A protein surface crowded with charged side chains is a difficult place to bind, because every charge taken out of water needs a compensating partner. The site on archaeal elongation factor 1-beta posed this problem, with an acidic loop leading into a helix beside arginine-bearing strand surface.

Target sequence: MATAGIQFKIMPEGIDTDLETLKSEIKTKIESFESGVFNEAKEEPIAFGLKALIVTIALSEDEESDAVEKALSEIEGVSSVELIDYRRVVG

Starting antibody Fv: VH: QVQLVQSGAEVKKPGASVKVSCKASGYTFISFYMHWVRQAPGQGLEWMGRIDPEDGETKYAPRLQDRVTMTRDTSTSTVYMELSSLRSEDTAVYYCARSENRYPIDYWGQGTTVTVSS VL: DVVMTQSPLSLPVTLGQPASISCKSSQSLLDDKGKTWLHWFQQRPGQSPRRLIYKVSYQTSGVPDRFSGSGSGTDFTLKISRVEAEDVGVYYCMQSSPDSSTFGQGTRLEIK

Predicted complex (target, then binder):
């Protein structure tokens, strides 16, 4: 079964959003998908103390990144979710 | 953001061939399938085939397999559809369309009008 | 050769009322892993199509909640709970398989 490596850029609602709590909720949400594998979430400074989360996951071809993107956008404290990289991995 | 930009309108005579291009940007080109779908004036959508840009593997609609060829150029992130032995009933808007896996299409190009007339 | 048959082909609806579109396939769309590869697309006048629903009932991101899909085997339905003016257009069901894809004939939705 082919898998894809995916990166999302996740913007929190504001500079006071608890990023460690948000990372934990993101991990839980990713792992709720049948093939979802959470790899990492890294903070990326944007401006004025605001940081984005760059989240790297794996997902099988049987599940679409759109379903994950939608689920992540529904997490409390998330302002936006952008898919920034998608690569198939033969394995 | 994902963009699929197609080449411009074409006017052809019966018996000629047409080659339509679709340039992809905003994503990893070889990781997504590319489909071609056409729509004759006032008619519904007809799937023509798809290509996997990673290795160039193609599948074509049986009605068209003798006349259609799909290719790609990974260096320019561009897919091509060539339809030969054109007939007036090939007059249509031709769409390229991407899918994350080989099944459901998610993004469509703007369409390319091909007119076949004498 | 999977044939996809839509009904009705023309659907006039009053604003704010529900709409329902049927799609039937000539053979089961259920695969050996339990997934059903039936999708719905909307084409507004003068625009490229866009995906509304995939794999029967999964709603594409950005699509209003008033659009829902259901069905199994060979019988599928797209429902719009309350039709809005922006919903005018043609709706297509599509099956996908490793070898080919097939669209239904389309259902033209109009506000009466």

All structures and binding effects were predicted by computation, and none was measured. Binder residues carry HC (heavy chain) or LC (light chain), unprefixed residues belong to the target, and numbering is sequential along each chain. Each trial mutated the best design so far, called the template.

## Trial 1

LC T60D replaced a framework threonine that grazed target D66. The variant was predicted to be a far weaker binder than the template and was discarded. No reliable pose emerged. The position may tolerate little change, particularly a carboxylate placed beside another.

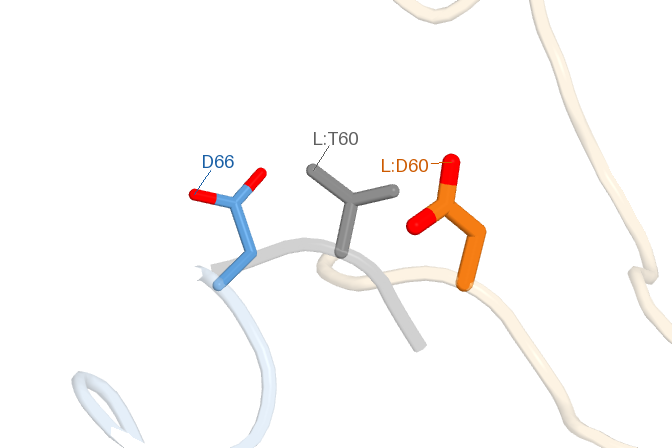
LC T60D is shown near target D66, with the old side chain gray, the new one orange and the target residue blue. Dashes in these pictures mark polar contacts in a single prediction; the description keeps to bonds found in a majority of the models.

## Trial 2

HC F32Y/LC W37Y exchanged two aromatics: HC F32 lay against Y86, while LC W37 had no stable contact. Predicted recognition was better, and this variant became the template. HC Y32 still lay against Y86, and LC Y37 brushed D62. Hydroxyl-bearing rings may suit this polar surface, but neither mutation was isolated.

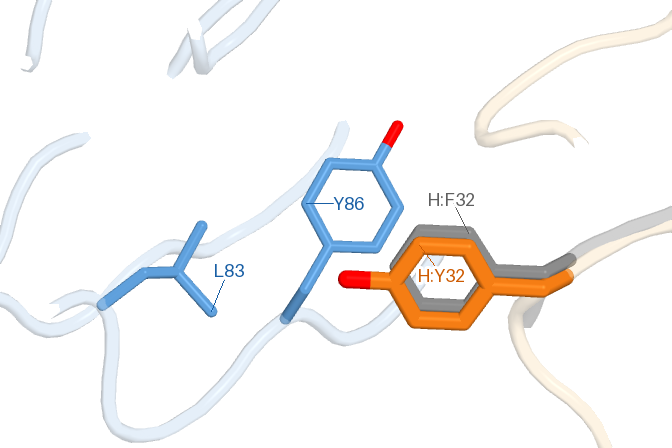
HC F32Y is shown with target L83 and Y86.

## Trial 3

HC Y32F/LC K35R reverted the ring against Y86 and replaced a lysine salt-bridged to E34. The pair seemed to diminish computed affinity and was dropped. HC F32 kept the Y86 contact, while LC R35 rested against D62. These contacts did not reveal which mutation was responsible.

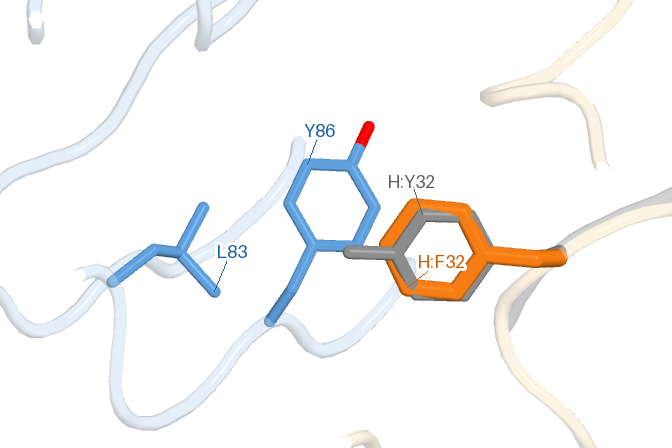
HC Y32F is shown with target L83 and Y86.

## Trial 4

LC Y54F/K55N altered a tyrosine that contacted E64 and D66 and hydrogen-bonded to the A67 backbone, and a lysine that bonded to the D62 backbone. Scoring suggested poorer predicted binding, so the template stood. LC F54 touched D66 and A67 without a hydrogen bond, and LC N55 bonded to E64. Bonds from LC Q59 to K70 and the LC S61 backbone to D66 also vanished, suggesting a loosened polar network.

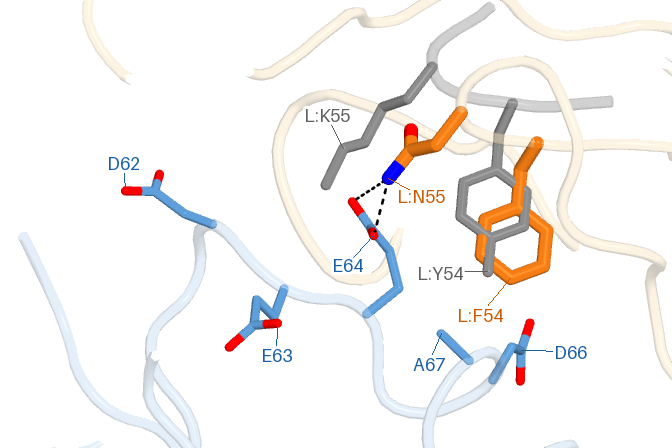
LC Y54F/K55N is shown with target D62, E64, D66 and A67.

## Trial 5

HC D52Y/LC S61R replaced an aspartate salt-bridged to R88 and a serine hydrogen-bonded to D66. With these mutations, the binder was predicted to rank far below the template, which was retained. The complex could not be modelled confidently. Losing a countercharge for R88 plausibly contributed.

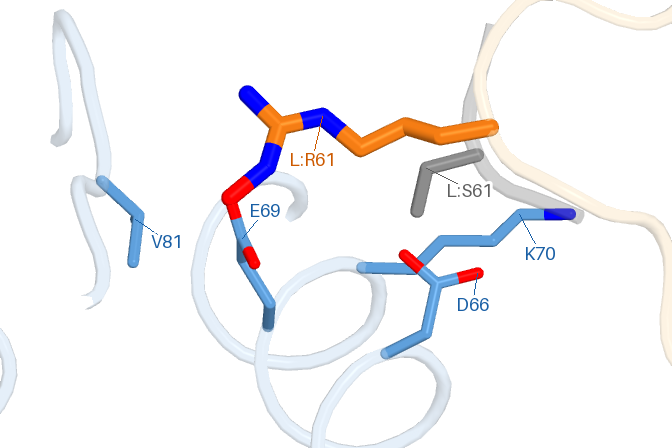
LC S61R is shown with target D66, E69, K70 and V81.

## Trial 6

HC Y32F/LC Y54R changed the tyrosines facing, respectively, Y86 and the E64, D66 and A67 patch. The mutant's predicted binding was greatly diminished, and it was rejected. No dependable pose was found. Even among acids, arginine may not substitute for a tyrosine's ring and hydroxyl, although both mutations could have mattered.

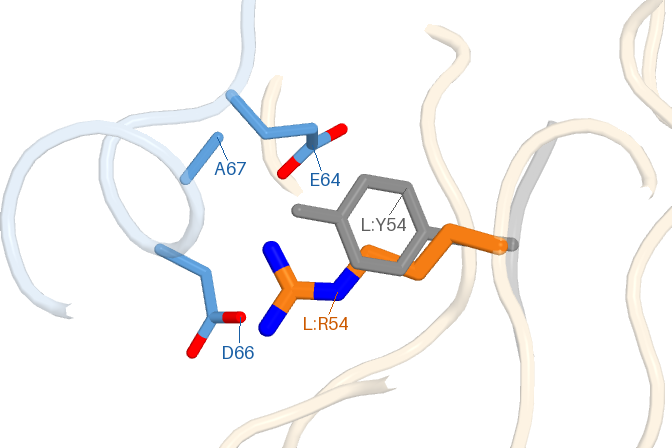
LC Y54R is overlaid on the template pose with target E64, D66 and A67.

## Trial 7

HC E54F removed the other carboxylate paired with R88. The variant was a weaker predicted binder than the template and was not kept. HC F54 lay against V90, a nonpolar contact that apparently did not repay the lost salt bridge.

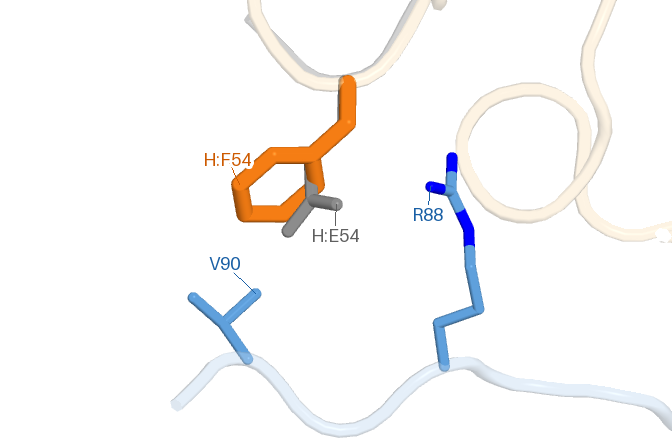
HC E54F is shown with target R88 and V90.

## Trial 8

HC P104T/LC K35R replaced a proline resting on E64 and the lysine paired with E34. Predicted recognition was far better, and both mutations entered the template. HC T104 kept the E64 contact and added a hydrogen bond, while LC R35 lay against D62. LC K55 gained a salt bridge to E64, which no longer sat close to the like-charged HC E100. Better accommodation of E64 was a plausible cause, though neither mutation was tested alone.

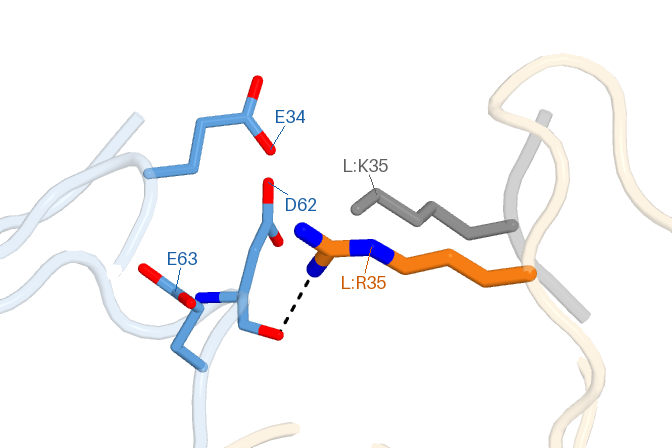
LC K35R is shown with target E34, D62 and E63.

## Trial 9

HC T28W/Y32D changed the residues lying against R87 and Y86, respectively. The pair seemed to diminish computed affinity sharply and was discarded. The pose was uncertain. Tryptophan may have crowded the strand, and aspartate could offer Y86 no aromatic surface.

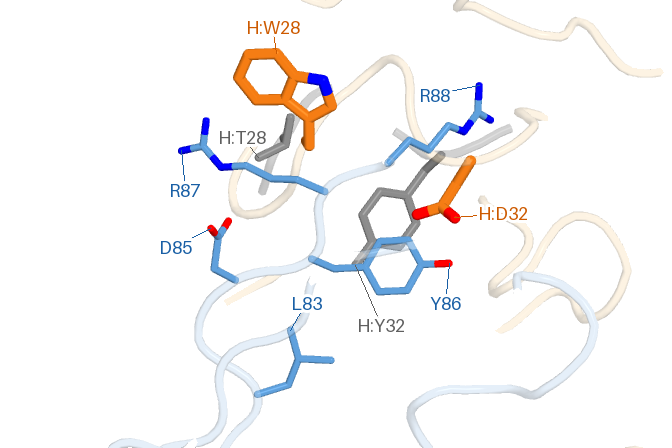
HC T28W/Y32D is overlaid on the template pose with target D85, Y86, R87 and R88.

## Trial 10

LC K33N/T60F altered two marginal contacts, the lysine's with M1 and D62 and the threonine's with D66. Scoring suggested much poorer predicted binding, and the template stood. LC N33 made no lasting contact. LC F60 pressed against D66, while LC Y54 lost its hold on D66 and the A67 backbone. The added ring may have displaced that tyrosine, outweighing new HC hydrogen bonds to the strand, but its effect was not isolated.

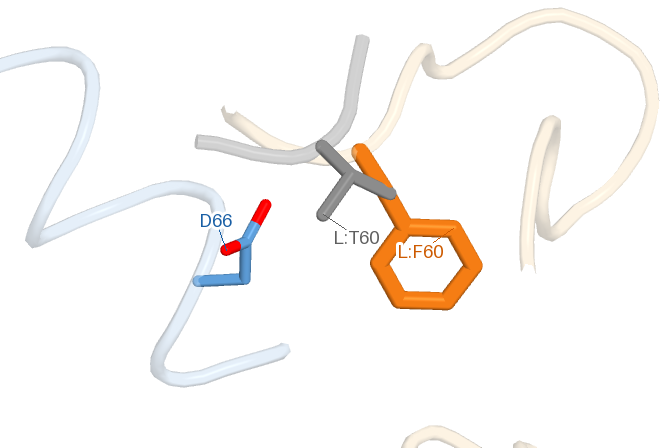
LC T60F is shown with target D66.

## Trial 11

HC D52F replaced the aspartate paired with R88. With it, the binder was predicted to rank far below the template, and it was dropped. HC F52 lay against R88, but the neighboring HC E54 salt bridge was also lost. A new bond from the HC E100 backbone to R88 apparently could not replace two charge pairs.

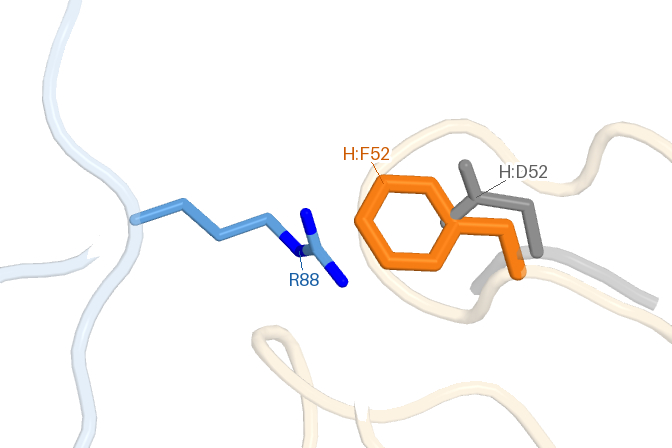
HC D52F is shown with target R88.

## Trial 12

LC R35V/Q59R changed an arginine touching D62 and a glutamine hydrogen-bonded to K70. The mutant's predicted binding was diminished, so it was set aside. LC V35 had no stable contact, and LC Y58 left A67. LC R59 bonded to K70 through its backbone but brought a positive charge close to it. Lost packing, repulsion or both may have been responsible.

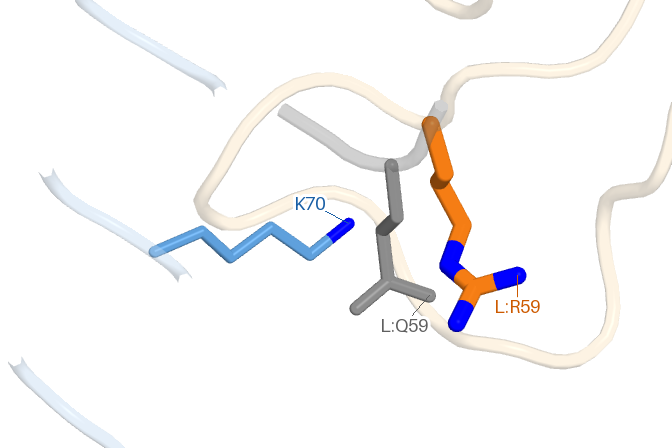
LC Q59R is shown with target K70.

## Trial 13

LC S61F replaced a framework serine that bonded to D66 through both backbone and side chain. The variant was a stronger predicted binder and became the template. LC F61 kept the backbone bond and spread across E69, K70 and S73. HC T28 gained a bond to D85, while LC Q59 lost its bond to K70. Covering the aliphatic portions of the helix side chains probably outweighed the lost hydrogen bonds.

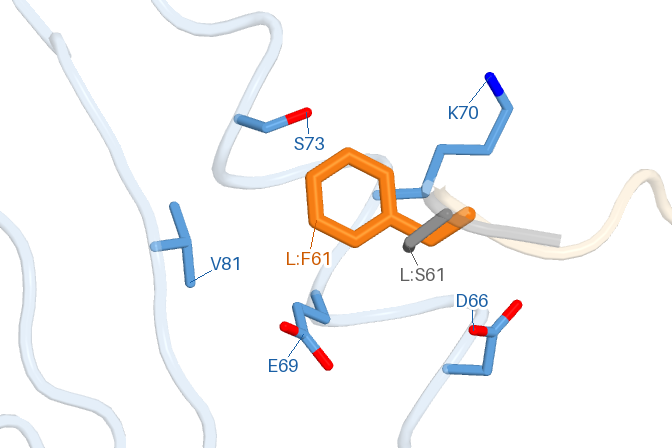
LC S61F is shown with target D66, E69, K70 and S73.

## Trial 14

HC E54Y/N101F replaced a glutamate paired with R88 and an asparagine bonded to E64 and the E61 backbone. Predicted recognition was poorer, and the template was unchanged. HC Y54 met V90, while HC F101 touched A2, T3, E61 and R88. Packing elsewhere on R87, E64 and A67 was lost. Aromatic contact appeared to be a poor exchange for these polar interactions.

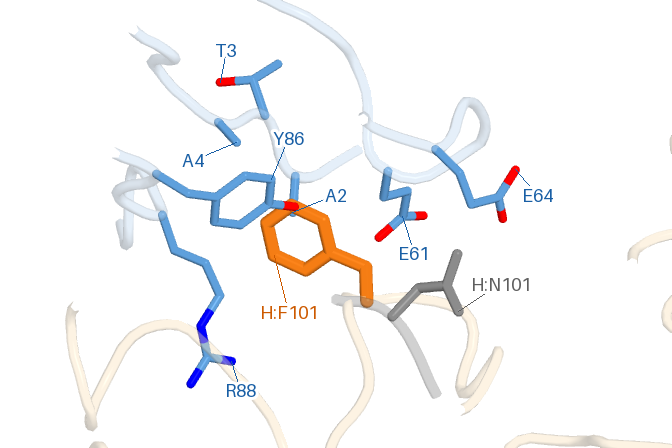
HC N101F is shown with target A2, T3, E61, E64 and R88.

## Trial 15

HC E100S shortened a glutamate that lay against Y86 and bonded to the backbone and side chain of S65. The mutation seemed to diminish computed affinity severely and was rejected. No trustworthy pose remained. Serine was probably too short to make the same bonds, which appeared valuable despite the acidic surroundings.

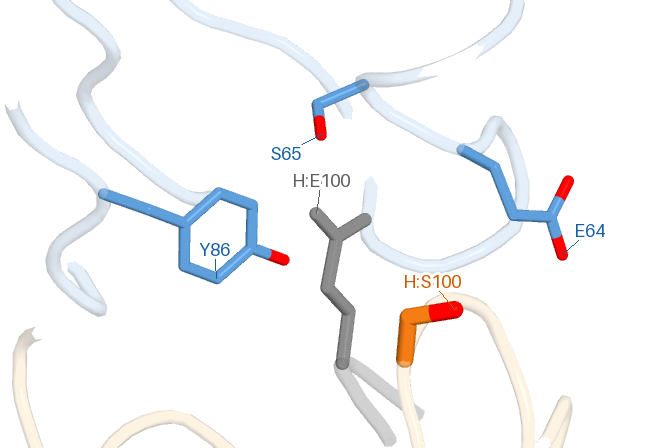
HC E100S is overlaid on the template pose with target E64, S65 and Y86.

## Trial 16

HC S31H/Y33V changed a serine that contacted Y86 and R87 and hydrogen-bonded to R88, and a tyrosine that skimmed E61 and R88. Scoring suggested poorer predicted binding, and neither mutation was kept. HC H31 preserved the serine's contacts, and HC V33 grazed only R88. HC T28 left R87, while the HC I30 backbone gained a bond to R88. These shifts did not clearly explain the result.

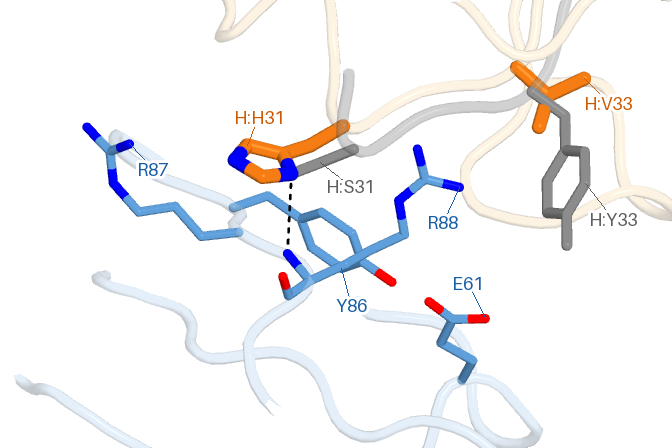
HC S31H/Y33V is shown with target E61, Y86, R87 and R88.

## Resulting design

The best design came from trial 13 and carried HC F32Y/P104T and LC K35R/W37Y/S61F. It was predicted to bind far better than the starting Fv, through a confidently modelled interface.

Final sequence: VH: QVQLVQSGAEVKKPGASVKVSCKASGYTFISYYMHWVRQAPGQGLEWMGRIDPEDGETKYAPRLQDRVTMTRDTSTSTVYMELSSLRSEDTAVYYCARSENRYTIDYWGQGTTVTVSS VL: DVVMTQSPLSLPVTLGQPASISCKSSQSLLDDKGRTYLHWFQQRPGQSPRRLIYKVSYQTFGVPDRFSGSGSGTDFTLKISRVEAEDVGVYYCMQSSPDSSTFGQGTRLEIK

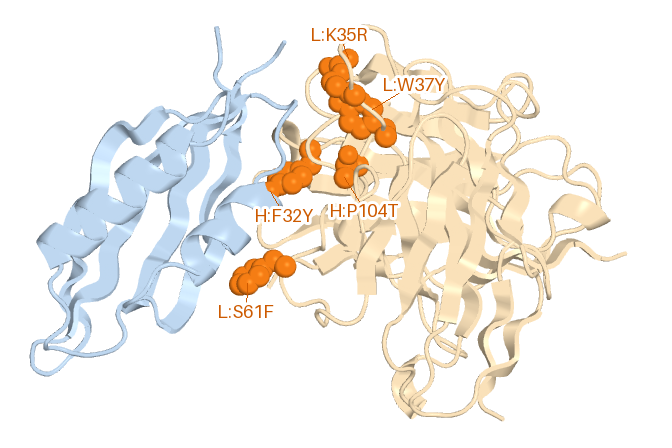
The whole complex is shown with the target pale blue, the binder pale orange and the side chains differing from the start as orange spheres.

Along the target strand, the predictions favored carboxylates at HC 52 and HC 54 for R88, tyrosine at HC 32 against Y86, and retention of the small polar HC T28 and HC S31. Around the acidic loop, they favored glutamate at HC 100 for S65, hydrogen-bond donors at HC 101 and HC 104 for E64, and basic residues at LC 35 and LC 55 for D62 and E64. On the helix, they favored tyrosine at LC 54 and phenylalanine at LC 61. Of these preferences, only those at HC 52, HC 54, HC 100 and LC 61 rested on single mutations.

The predictions disfavored trading the R88 salt bridges for aromatic rings, shortening HC E100, and placing an acid, or possibly bulk, at LC 60. Added nonpolar surface was favored where it covered the helix and left the charge pairs intact.